# Shaping a minibinder against AfsQ1

This site poses a problem of mixed chemistry: oily helical side chains lie beside hydroxyl groups, charges and loop backbone. A binder must cover the oily parts while offering partners to any polar groups it takes away from water.

The target is the transcriptional regulatory protein AfsQ1 from Calidithermus, possibly a single domain of it: MEIGQSHVAVVVTPSATVRALLEMVLEQEGFKAIFFSTPQEALNLLRESVPSLLILDEGLEPDAFSVSGRLKMIRRLREMPILILVSEHDDRTRVTAELSKVDHVIPKPFESRHLRSLLRSLLRSNSTQEATSR

The starting design is a 69-residue minibinder: SAEIRRLKQELINLLEAIFAAETEADFLRKHFPGDGGAQARIKQLEGRIRALQRHYARVKRQLTRAEAQ

A model of the two together, with the target as the first chain:
């Protein structure tokens, strides 16, 4: 399926299992997924383009919340949704996410059906805004 | 096709099972280092992960063949 729908998702994770799962789930929801193992590799892409979605695994160096906070300071990236996959979804994580301007925090392990629902919501919002604005 | 959709769903199910087992093992490693019971459970989880990975590889080969047609 093309293709007038270029929804690119950039994913940064050191985990082969998370990468494989997200590749399948993102494809099912109409995203073209681009994977990196480090934030630096993703930053190279982000300097020249704005994906529809950025997904960060918390096991990154530098840490995913720090990366998110820095990206949100850049005007052209501020509206890009950022999702972080976390090991624990407690009060400390919620506060850190708020301070880092993270759009969504997803606890691990997640069920693919729940991630798919979130992805569809992101696409519906975008499609609805395009239709009404034009 | 229905076969390709079924194989893709089976791969997702296997990956979710691997993901859950890895997450439990990581939790035990982080929070219960040196605990004998936790170490025994981690070893059990590692065995389960290897079995699931073998199953995943078999299904992946089936999917590759189905897509080549």
């Amino acid at each position: 399926m093309e293709i007038g729908q270029s929804h690119v998702a950039v994913v940064v994770t050191p985990s082969a299992t998370v990468r494989a799962l997200l590749e399948m789930v993102l494809e099912q929801e109409g995203f073209k997924a681009i994977f990196f193992s480090t934030p630096q590799e993703a930053l190279n892409l982000l300097r020249e383009s704005v994906p529809s979605l950025l997904i960060l695994d918390e096991g990154l160096e530098p840490d995913a919340f720090s990366v998110s906070g820095r990206l949100k300071m850049i005007r052209r990236l501020r509206e890009m949704p950022i999702l972080i996959l976390v090991s624990e979804h407690d009060d400390r994580t919620r506060v850190t996410a708020e301070l880092s301007k993270v759009d969504h925090v997803i606890p691990k392990p997640f069920e693919s059906r729940h991630l798919r629902s979130l992805l569809r919501s992101l696409l519906r919002s975008n499609s609805t805004q395009e239709a009404t604005s034009r | 096709s229905a076969e390709i959709r079924r194989l893709k769903q089976e791969l997702i199910n296997l990956l979710e099972a691997i993901f859950a087992a890895e997450t439990e093992a990581d939790f035990l490693r982080k929070h219960f280092p040196g605990d004998g019971g936790a170490q025994a459970r981690i070893k059990q989880l590692e065995g389960r992960i290897r079995a699931l990975q073998r199953h995943y590889a078999r299904v992946k080969r089936q999917l590759t063949r189905a897509e080549a047609q």

All structures and binding effects here are computed predictions, not experimental findings. Each variant is made from the running best and compared with it. Mutations are always in the binder, and target residues are labelled as such.

## Helix 1 and its partners

Ile12 rests against target Met24. Would mutating isoleucine 12 to methionine compromise the binder's hold?

Result: Yes, the predicted hold loosens. Met12 reaches target Val25 and Ser112 as well as Met24, but the extra reach may not repay the cost of ordering a flexible side chain.

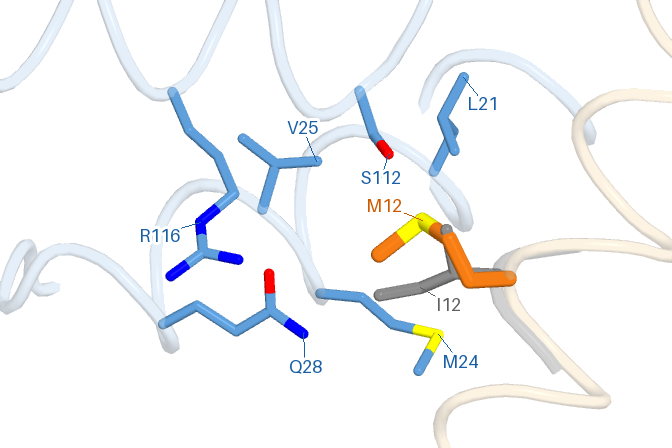
Isoleucine 12 to methionine near target Met24, Val25 and Ser112, with the old side chain gray, the new one orange and target residues blue. The close-ups each come from a single predicted structure, whose polar contacts are dashed; a bond that most other predictions lack is treated as absent in the text.

Besides Ile12 on target Met24, Phe19 nestles among target Val18, Leu21, Lys108, Pro109 and Phe110, and His31 hydrogen-bonds to target Glu88. What is the outcome of isoleucine 12 to leucine, phenylalanine 19 to tyrosine and histidine 31 to tyrosine?

Result: A large reduction in predicted binding. Leu12 adds target Ser112 and Tyr19 keeps the same neighbors, but Tyr31 only grazes target Glu88, and Glu16 leaves target Leu21. The lost hydrogen bond or a poorly accommodated hydroxyl could contribute.

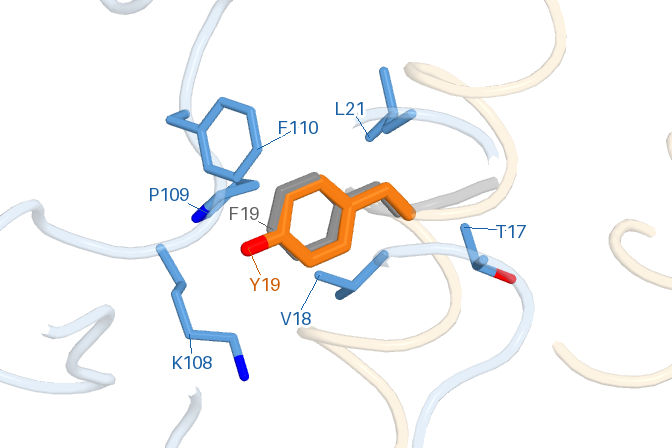
Phenylalanine 19 to tyrosine among target Val18, Leu21 and Phe110.

Glu16 touches target Leu21 and hydrogen-bonds to both the side chain and backbone of target Ser112, while Glu22 bonds to and lies against target Thr17. What do glutamate 16 to phenylalanine, phenylalanine 19 to lysine and glutamate 22 to arginine do to binding?

Result: They greatly weaken predicted binding, leaving no reliable pose. Removing two carboxylates while putting a charge into a largely oily patch probably disrupts several interactions at once.

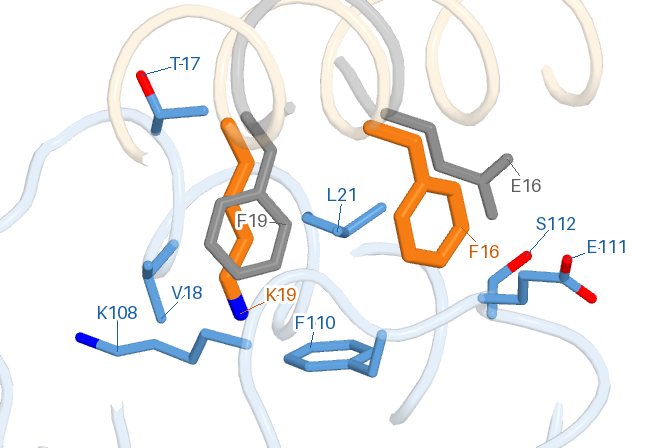
Phenylalanine 19 to lysine and glutamate 16 to phenylalanine, overlaid on the earlier pose near target Leu21, Phe110 and Ser112.

Leu11 contacts target Met24, Leu15 covers target Ala20 and Leu21, and Ile18 meets target Thr17. What is the likely effect of leucine 11 to phenylalanine, leucine 15 to phenylalanine and isoleucine 18 to valine?

Result: Likely a large loss in binding. The complex cannot be placed with confidence, perhaps because two rigid rings crowd the facing helices.

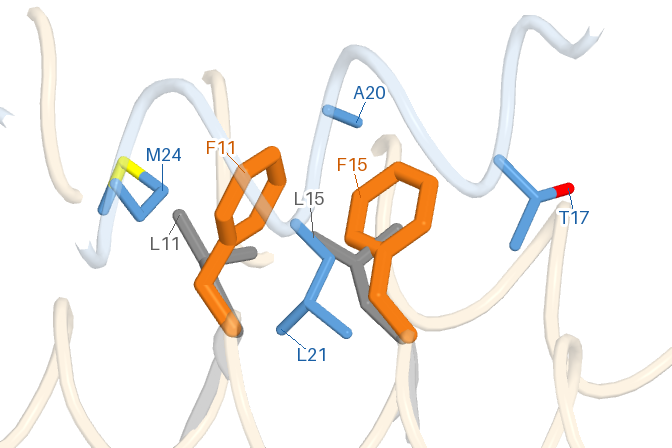
Leucines 11 and 15 to phenylalanine beside target Ala20, Leu21 and Met24.

Glu22 is hydrogen-bonded to target Thr17. What consequence does glutamate 22 to glycine have?

Result: Predicted binding becomes much weaker. Gly22 makes no lasting target contact. The missing hydrogen bond is a likely cause, and glycine also tends to destabilize helices.

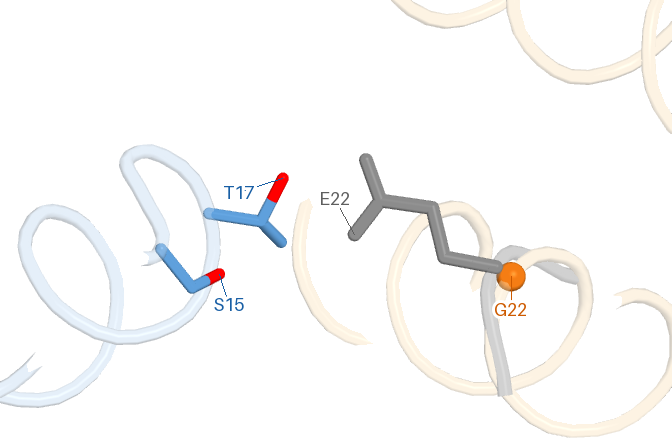
Glutamate 22 to glycine near target Ser15 and Thr17.

## The loop and the later turns of helix 1

Phe32 sits in a binder loop and has no persistent contact with the target. Would phenylalanine 32 to arginine compromise the hold?

Result: Unlikely; the predicted hold tightens greatly, and this variant becomes the running best. Arg32 makes no lasting target contact either, so contacts do not explain the gain. A water-friendly side chain may suit this loop better.

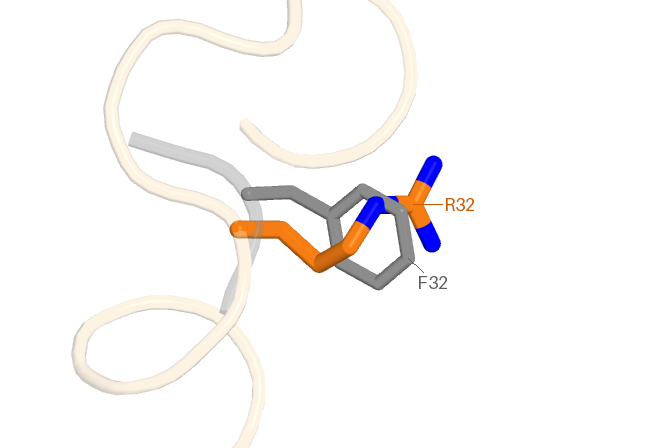
Phenylalanine 32 to arginine, with no target residue near enough to draw.

In the running best, which now carries Arg32, Thr23 lies against target Lys108 and Pro109. What is the outcome of threonine 23 to leucine?

Result: A reduction in predicted binding. Leu23 keeps both neighbors, but His31 loses its hydrogen bond to target Glu88. The larger side chain may nudge the end of the helix out of place.

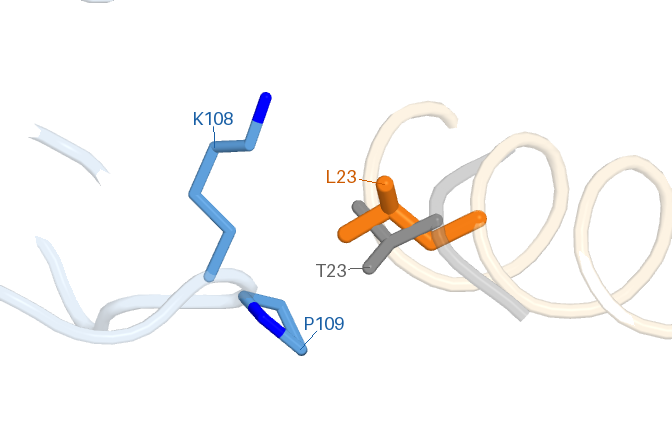
Threonine 23 to leucine beside target Lys108 and Pro109.

## Around target Ser112 and Thr17

Glu16 touches target Leu21 and bonds to the side chain and backbone of target Ser112. What does glutamate 16 to asparagine do to binding?

Result: It sharply weakens predicted binding. Asn16 bonds to the backbone of target Phe110 instead. Phe19 loses target Leu21 and Phe110, and binder Ala20 loses target Pro109. The shorter, neutral side chain seems unable to keep this stretch aligned.

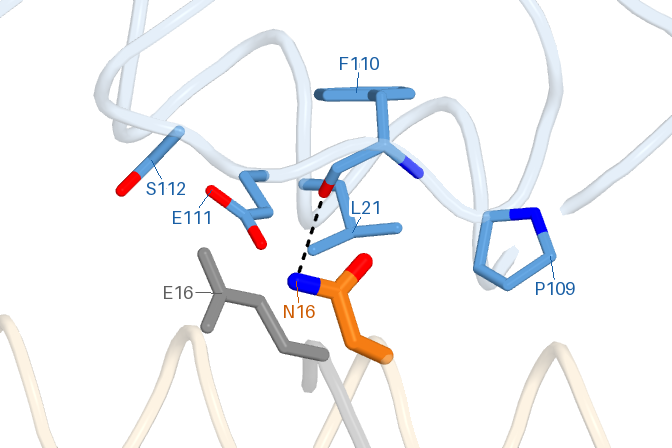
Glutamate 16 to asparagine near target Phe110 and Ser112.

Glu22 both packs against and bonds to target Thr17. What is the likely effect of glutamate 22 to lysine?

Result: Likely a large loss in binding. Lys22 still hydrogen-bonds to target Thr17 but no longer packs against it. A hydrogen bond alone appears insufficient, so glutamate's shape or negative charge probably matters.

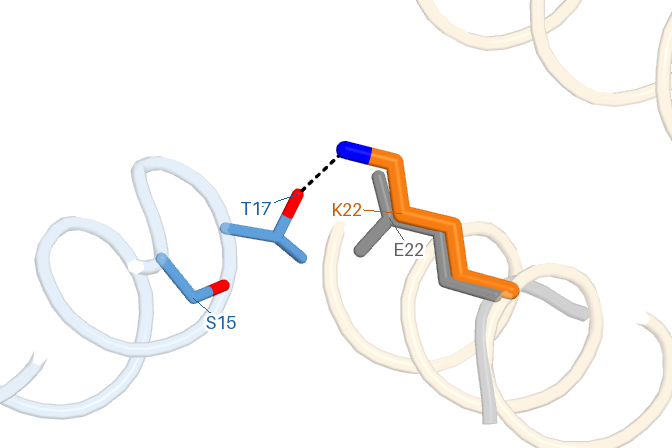
Glutamate 22 to lysine near target Ser15 and Thr17.

Lys8 leans on target Met24, while Glu16 and Glu22 bond to target Ser112 and Thr17, respectively. What follows from lysine 8 to methionine, glutamate 16 to arginine and glutamate 22 to leucine?

Result: Predicted binding becomes far weaker, with no dependable pose. Losing both glutamates is a plausible cause, though the part played by Met8 is unknown.

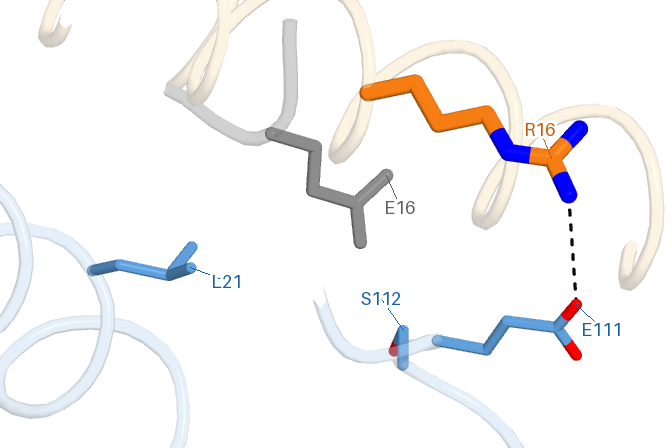
Glutamate 16 to arginine near target Leu21, Glu111 and Ser112.

Ile18 rests on target Thr17. Would isoleucine 18 to histidine compromise the hold?

Result: Yes, severely, by prediction. His18 still touches target Thr17, but Glu22 stops packing there. The polar ring may fit poorly and disturb its neighbor one turn along.

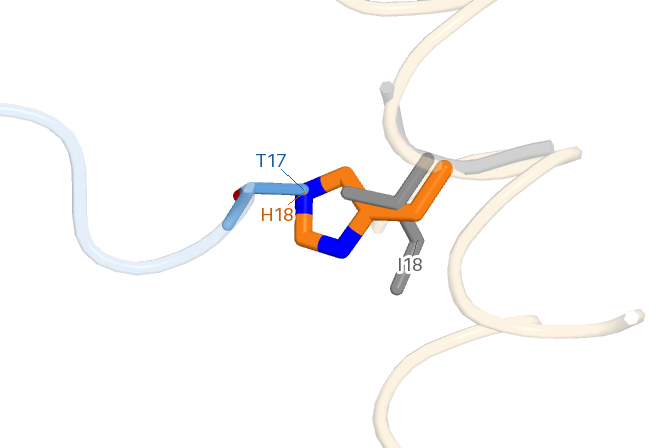
Isoleucine 18 to histidine beside target Thr17.

## Across the binding face

Ile12 meets target Met24, Leu15 covers target Ala20 and Leu21, and binder Ala20 touches target Pro109. What is the outcome of isoleucine 12 to methionine, leucine 15 to arginine and alanine 20 to leucine?

Result: A steep reduction in predicted binding, and no trustworthy pose. Met12 is already unfavorable alone, and a charge on the oily patch or added bulk at position 20 may compound the problem.

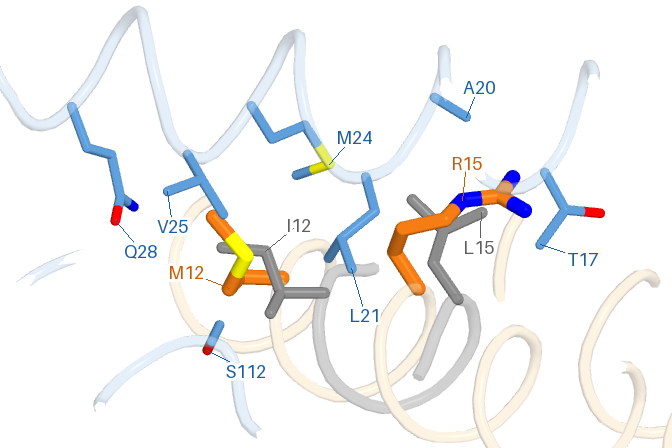
Isoleucine 12 to methionine and leucine 15 to arginine near target Ala20, Leu21 and Met24.

Leu15 and Phe19 share target Leu21, while Phe27 has no lasting target contact. What do leucine 15 to lysine, phenylalanine 19 to tyrosine and phenylalanine 27 to tyrosine do to binding?

Result: They greatly weaken predicted binding. Lys15 trades target Ala20 for Met24, which Lys8 and Leu11 both lose. Tyr19 adds target Thr17, Glu16 swaps target Leu21 for Glu111, and Tyr27 stays clear. This reshuffling suggests that the helix shifts, possibly to accommodate the lysine's charge.

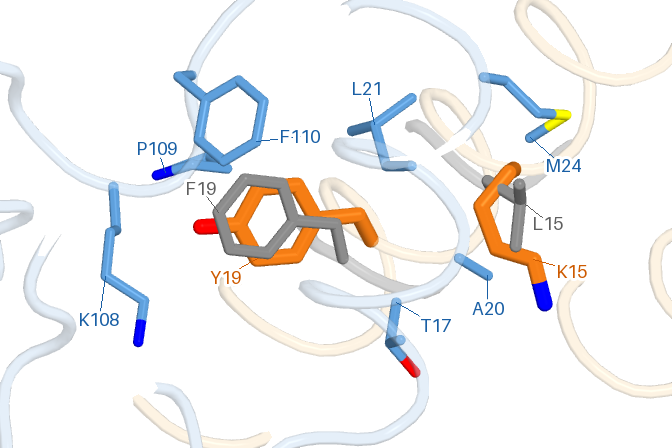
Phenylalanine 19 to tyrosine and leucine 15 to lysine near target Leu21, Met24 and Phe110.

Glu16 bonds to target Ser112, Thr23 touches target Lys108 and Pro109, and Phe27 lacks a regular partner. What is the likely effect of glutamate 16 to tyrosine, threonine 23 to alanine and phenylalanine 27 to asparagine?

Result: Likely a large loss in binding, with the pose left uncertain. Tyrosine probably cannot reproduce the carboxylate's bonds, although the other mutations may contribute.

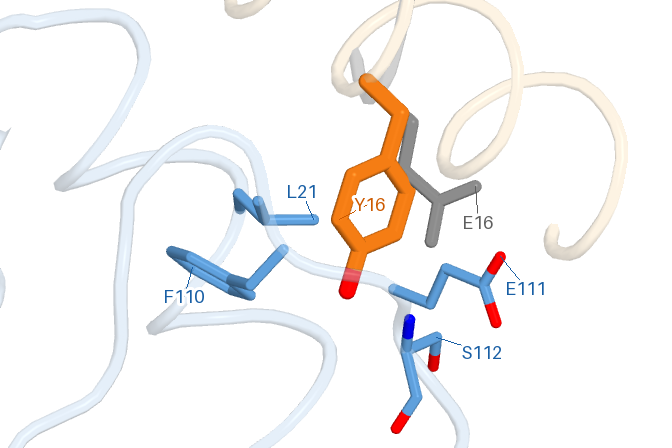
Glutamate 16 to tyrosine near target Leu21 and Ser112.

Ile12 touches target Met24, Phe19 spans the patch from target Val18 to Phe110, and His31 bonds to target Glu88. What consequence do isoleucine 12 to glutamine, phenylalanine 19 to isoleucine and histidine 31 to lysine have?

Result: Essentially none; predicted binding is about the same, and the running best stays. Gln12 adds target Leu21 and a hydrogen bond to target Gln28, while Lys31 forms a salt bridge with target Glu88. Ile19 gains target Thr17 but loses Pro109 and Phe110. Leu15 also reaches target Thr17 as Glu22 stops packing there, and Thr23 gains target Ser87. Gains and losses may cancel.

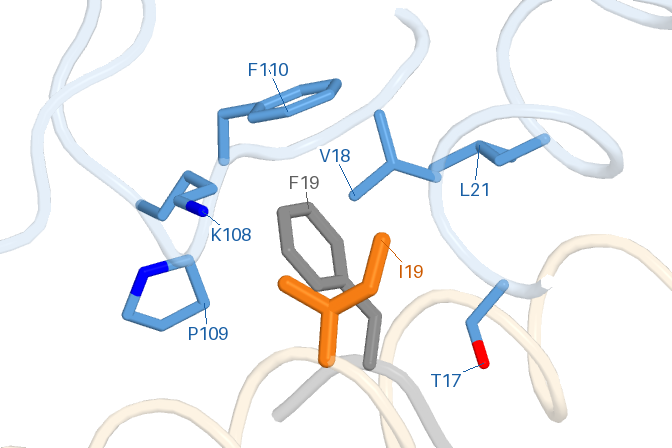
Phenylalanine 19 to isoleucine among target Thr17, Val18, Leu21 and Lys108.

Binder Ala20 touches target Pro109, Glu22 bonds to target Thr17, and Phe27 has no steady partner. Would alanine 20 to serine, glutamate 22 to threonine and phenylalanine 27 to tyrosine compromise the hold?

Result: Yes, the predicted hold is much poorer. Ser20 keeps target Pro109, but neither Thr22 nor Tyr27 stays in contact with the target. Threonine may be too short to replace glutamate.

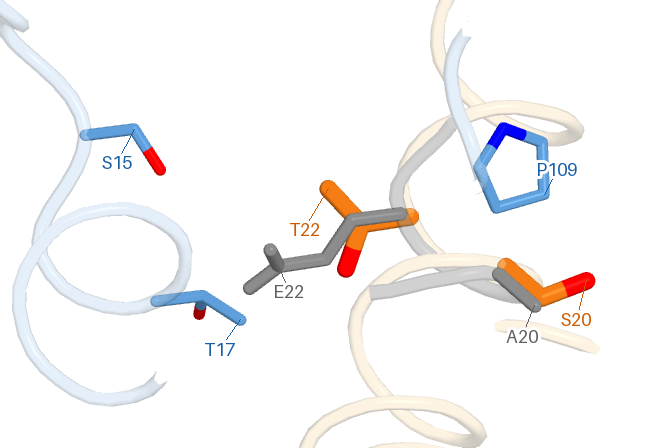
Alanine 20 to serine and glutamate 22 to threonine near target Pro109 and Thr17.

Leu15 covers target Ala20 and Leu21. What is the outcome of leucine 15 to serine?

Result: A large reduction in predicted binding. Ser15 reaches only target Leu21, and Lys8 loses target Met24. A small polar side chain probably leaves this oily surface poorly covered.

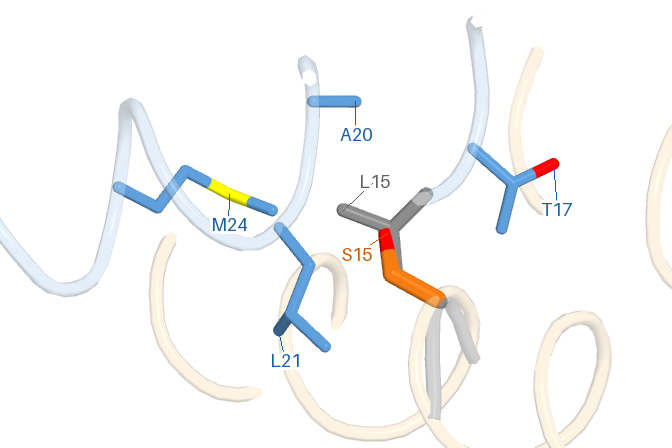
Leucine 15 to serine beside target Ala20 and Leu21.

Glu16 and Glu22 bond to target Ser112 and Thr17, with Phe19 packed in the patch between. What do glutamate 16 to glutamine, phenylalanine 19 to tyrosine and glutamate 22 to arginine do to binding?

Result: They severely weaken predicted binding, and no convincing pose emerges. Glutamine preserves length but not charge, so this may again reflect the loss of both carboxylates.

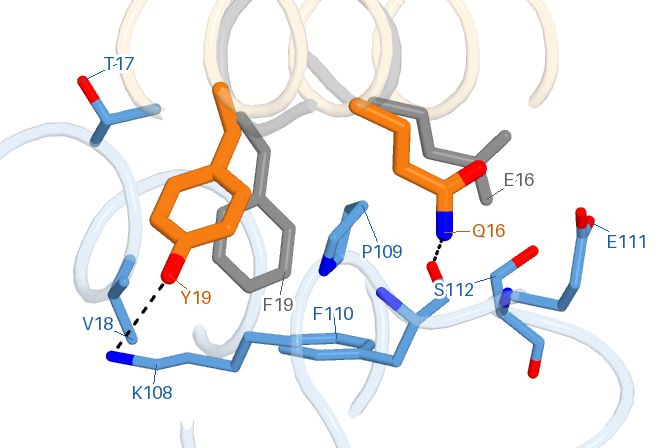
Phenylalanine 19 to tyrosine and glutamate 16 to glutamine near target Val18, Phe110 and Ser112.

Phe19 contacts target Val18, Leu21, Lys108, Pro109 and Phe110, whereas Phe27 and His55, the latter on helix 2, have no lasting target contacts. What is the likely effect of phenylalanine 19 to leucine, phenylalanine 27 to arginine and histidine 55 to lysine?

Result: Likely a gain in binding, and all three mutations enter the running best. Leu19 retains only target Lys108 and Phe110, Arg27 brushes target Ser87, and Lys55 stays off the interface. These contacts do not explain the gain, and no single mutation can be credited.

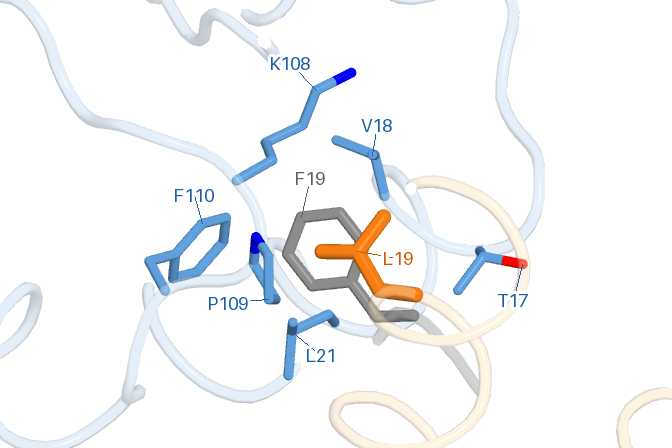
Phenylalanine 19 to leucine near target Lys108 and Phe110.

## The whole interface

The best design overall carries Leu19, Arg27, Arg32 and Lys55: SAEIRRLKQELINLLEAILAAETEADRLRKHRPGDGGAQARIKQLEGRIRALQRKYARVKRQLTRAEAQ

It is predicted to bind far better than the starting design, with a confidently modelled interface.

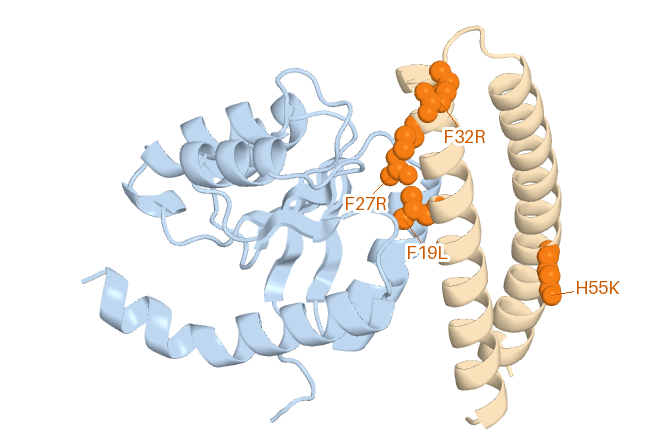
The final complex, with the target pale blue, the binder pale orange and side chains that differ from the start as orange spheres.

The predictions favor a helix that lays aliphatic side chains along the target: Leu11 and Ile12 on target Met24, Leu15 on target Ala20 and Leu21, and Ile18 on target Thr17. They also favor keeping Glu16 for target Ser112 and Glu22 for target Thr17, since every variant replacing either fares far worse.

Position 19 appears to accept leucine or isoleucine in place of phenylalanine, at least alongside other mutations. Small residues, binder Ala20 and Thr23, sit against target Pro109. Target Glu88 takes hydrogen-bond donors or positive charges, here His31 and a salt bridge from Lys30. Away from the contact surface, arginine is favored over phenylalanine at position 32.

The predictions argue against serine or positive charge at position 15, histidine at 18, methionine at 12 and leucine at 23. Tyrosine at 19 and paired rings at 11 and 15 are also suspect, though they appear only alongside other mutations.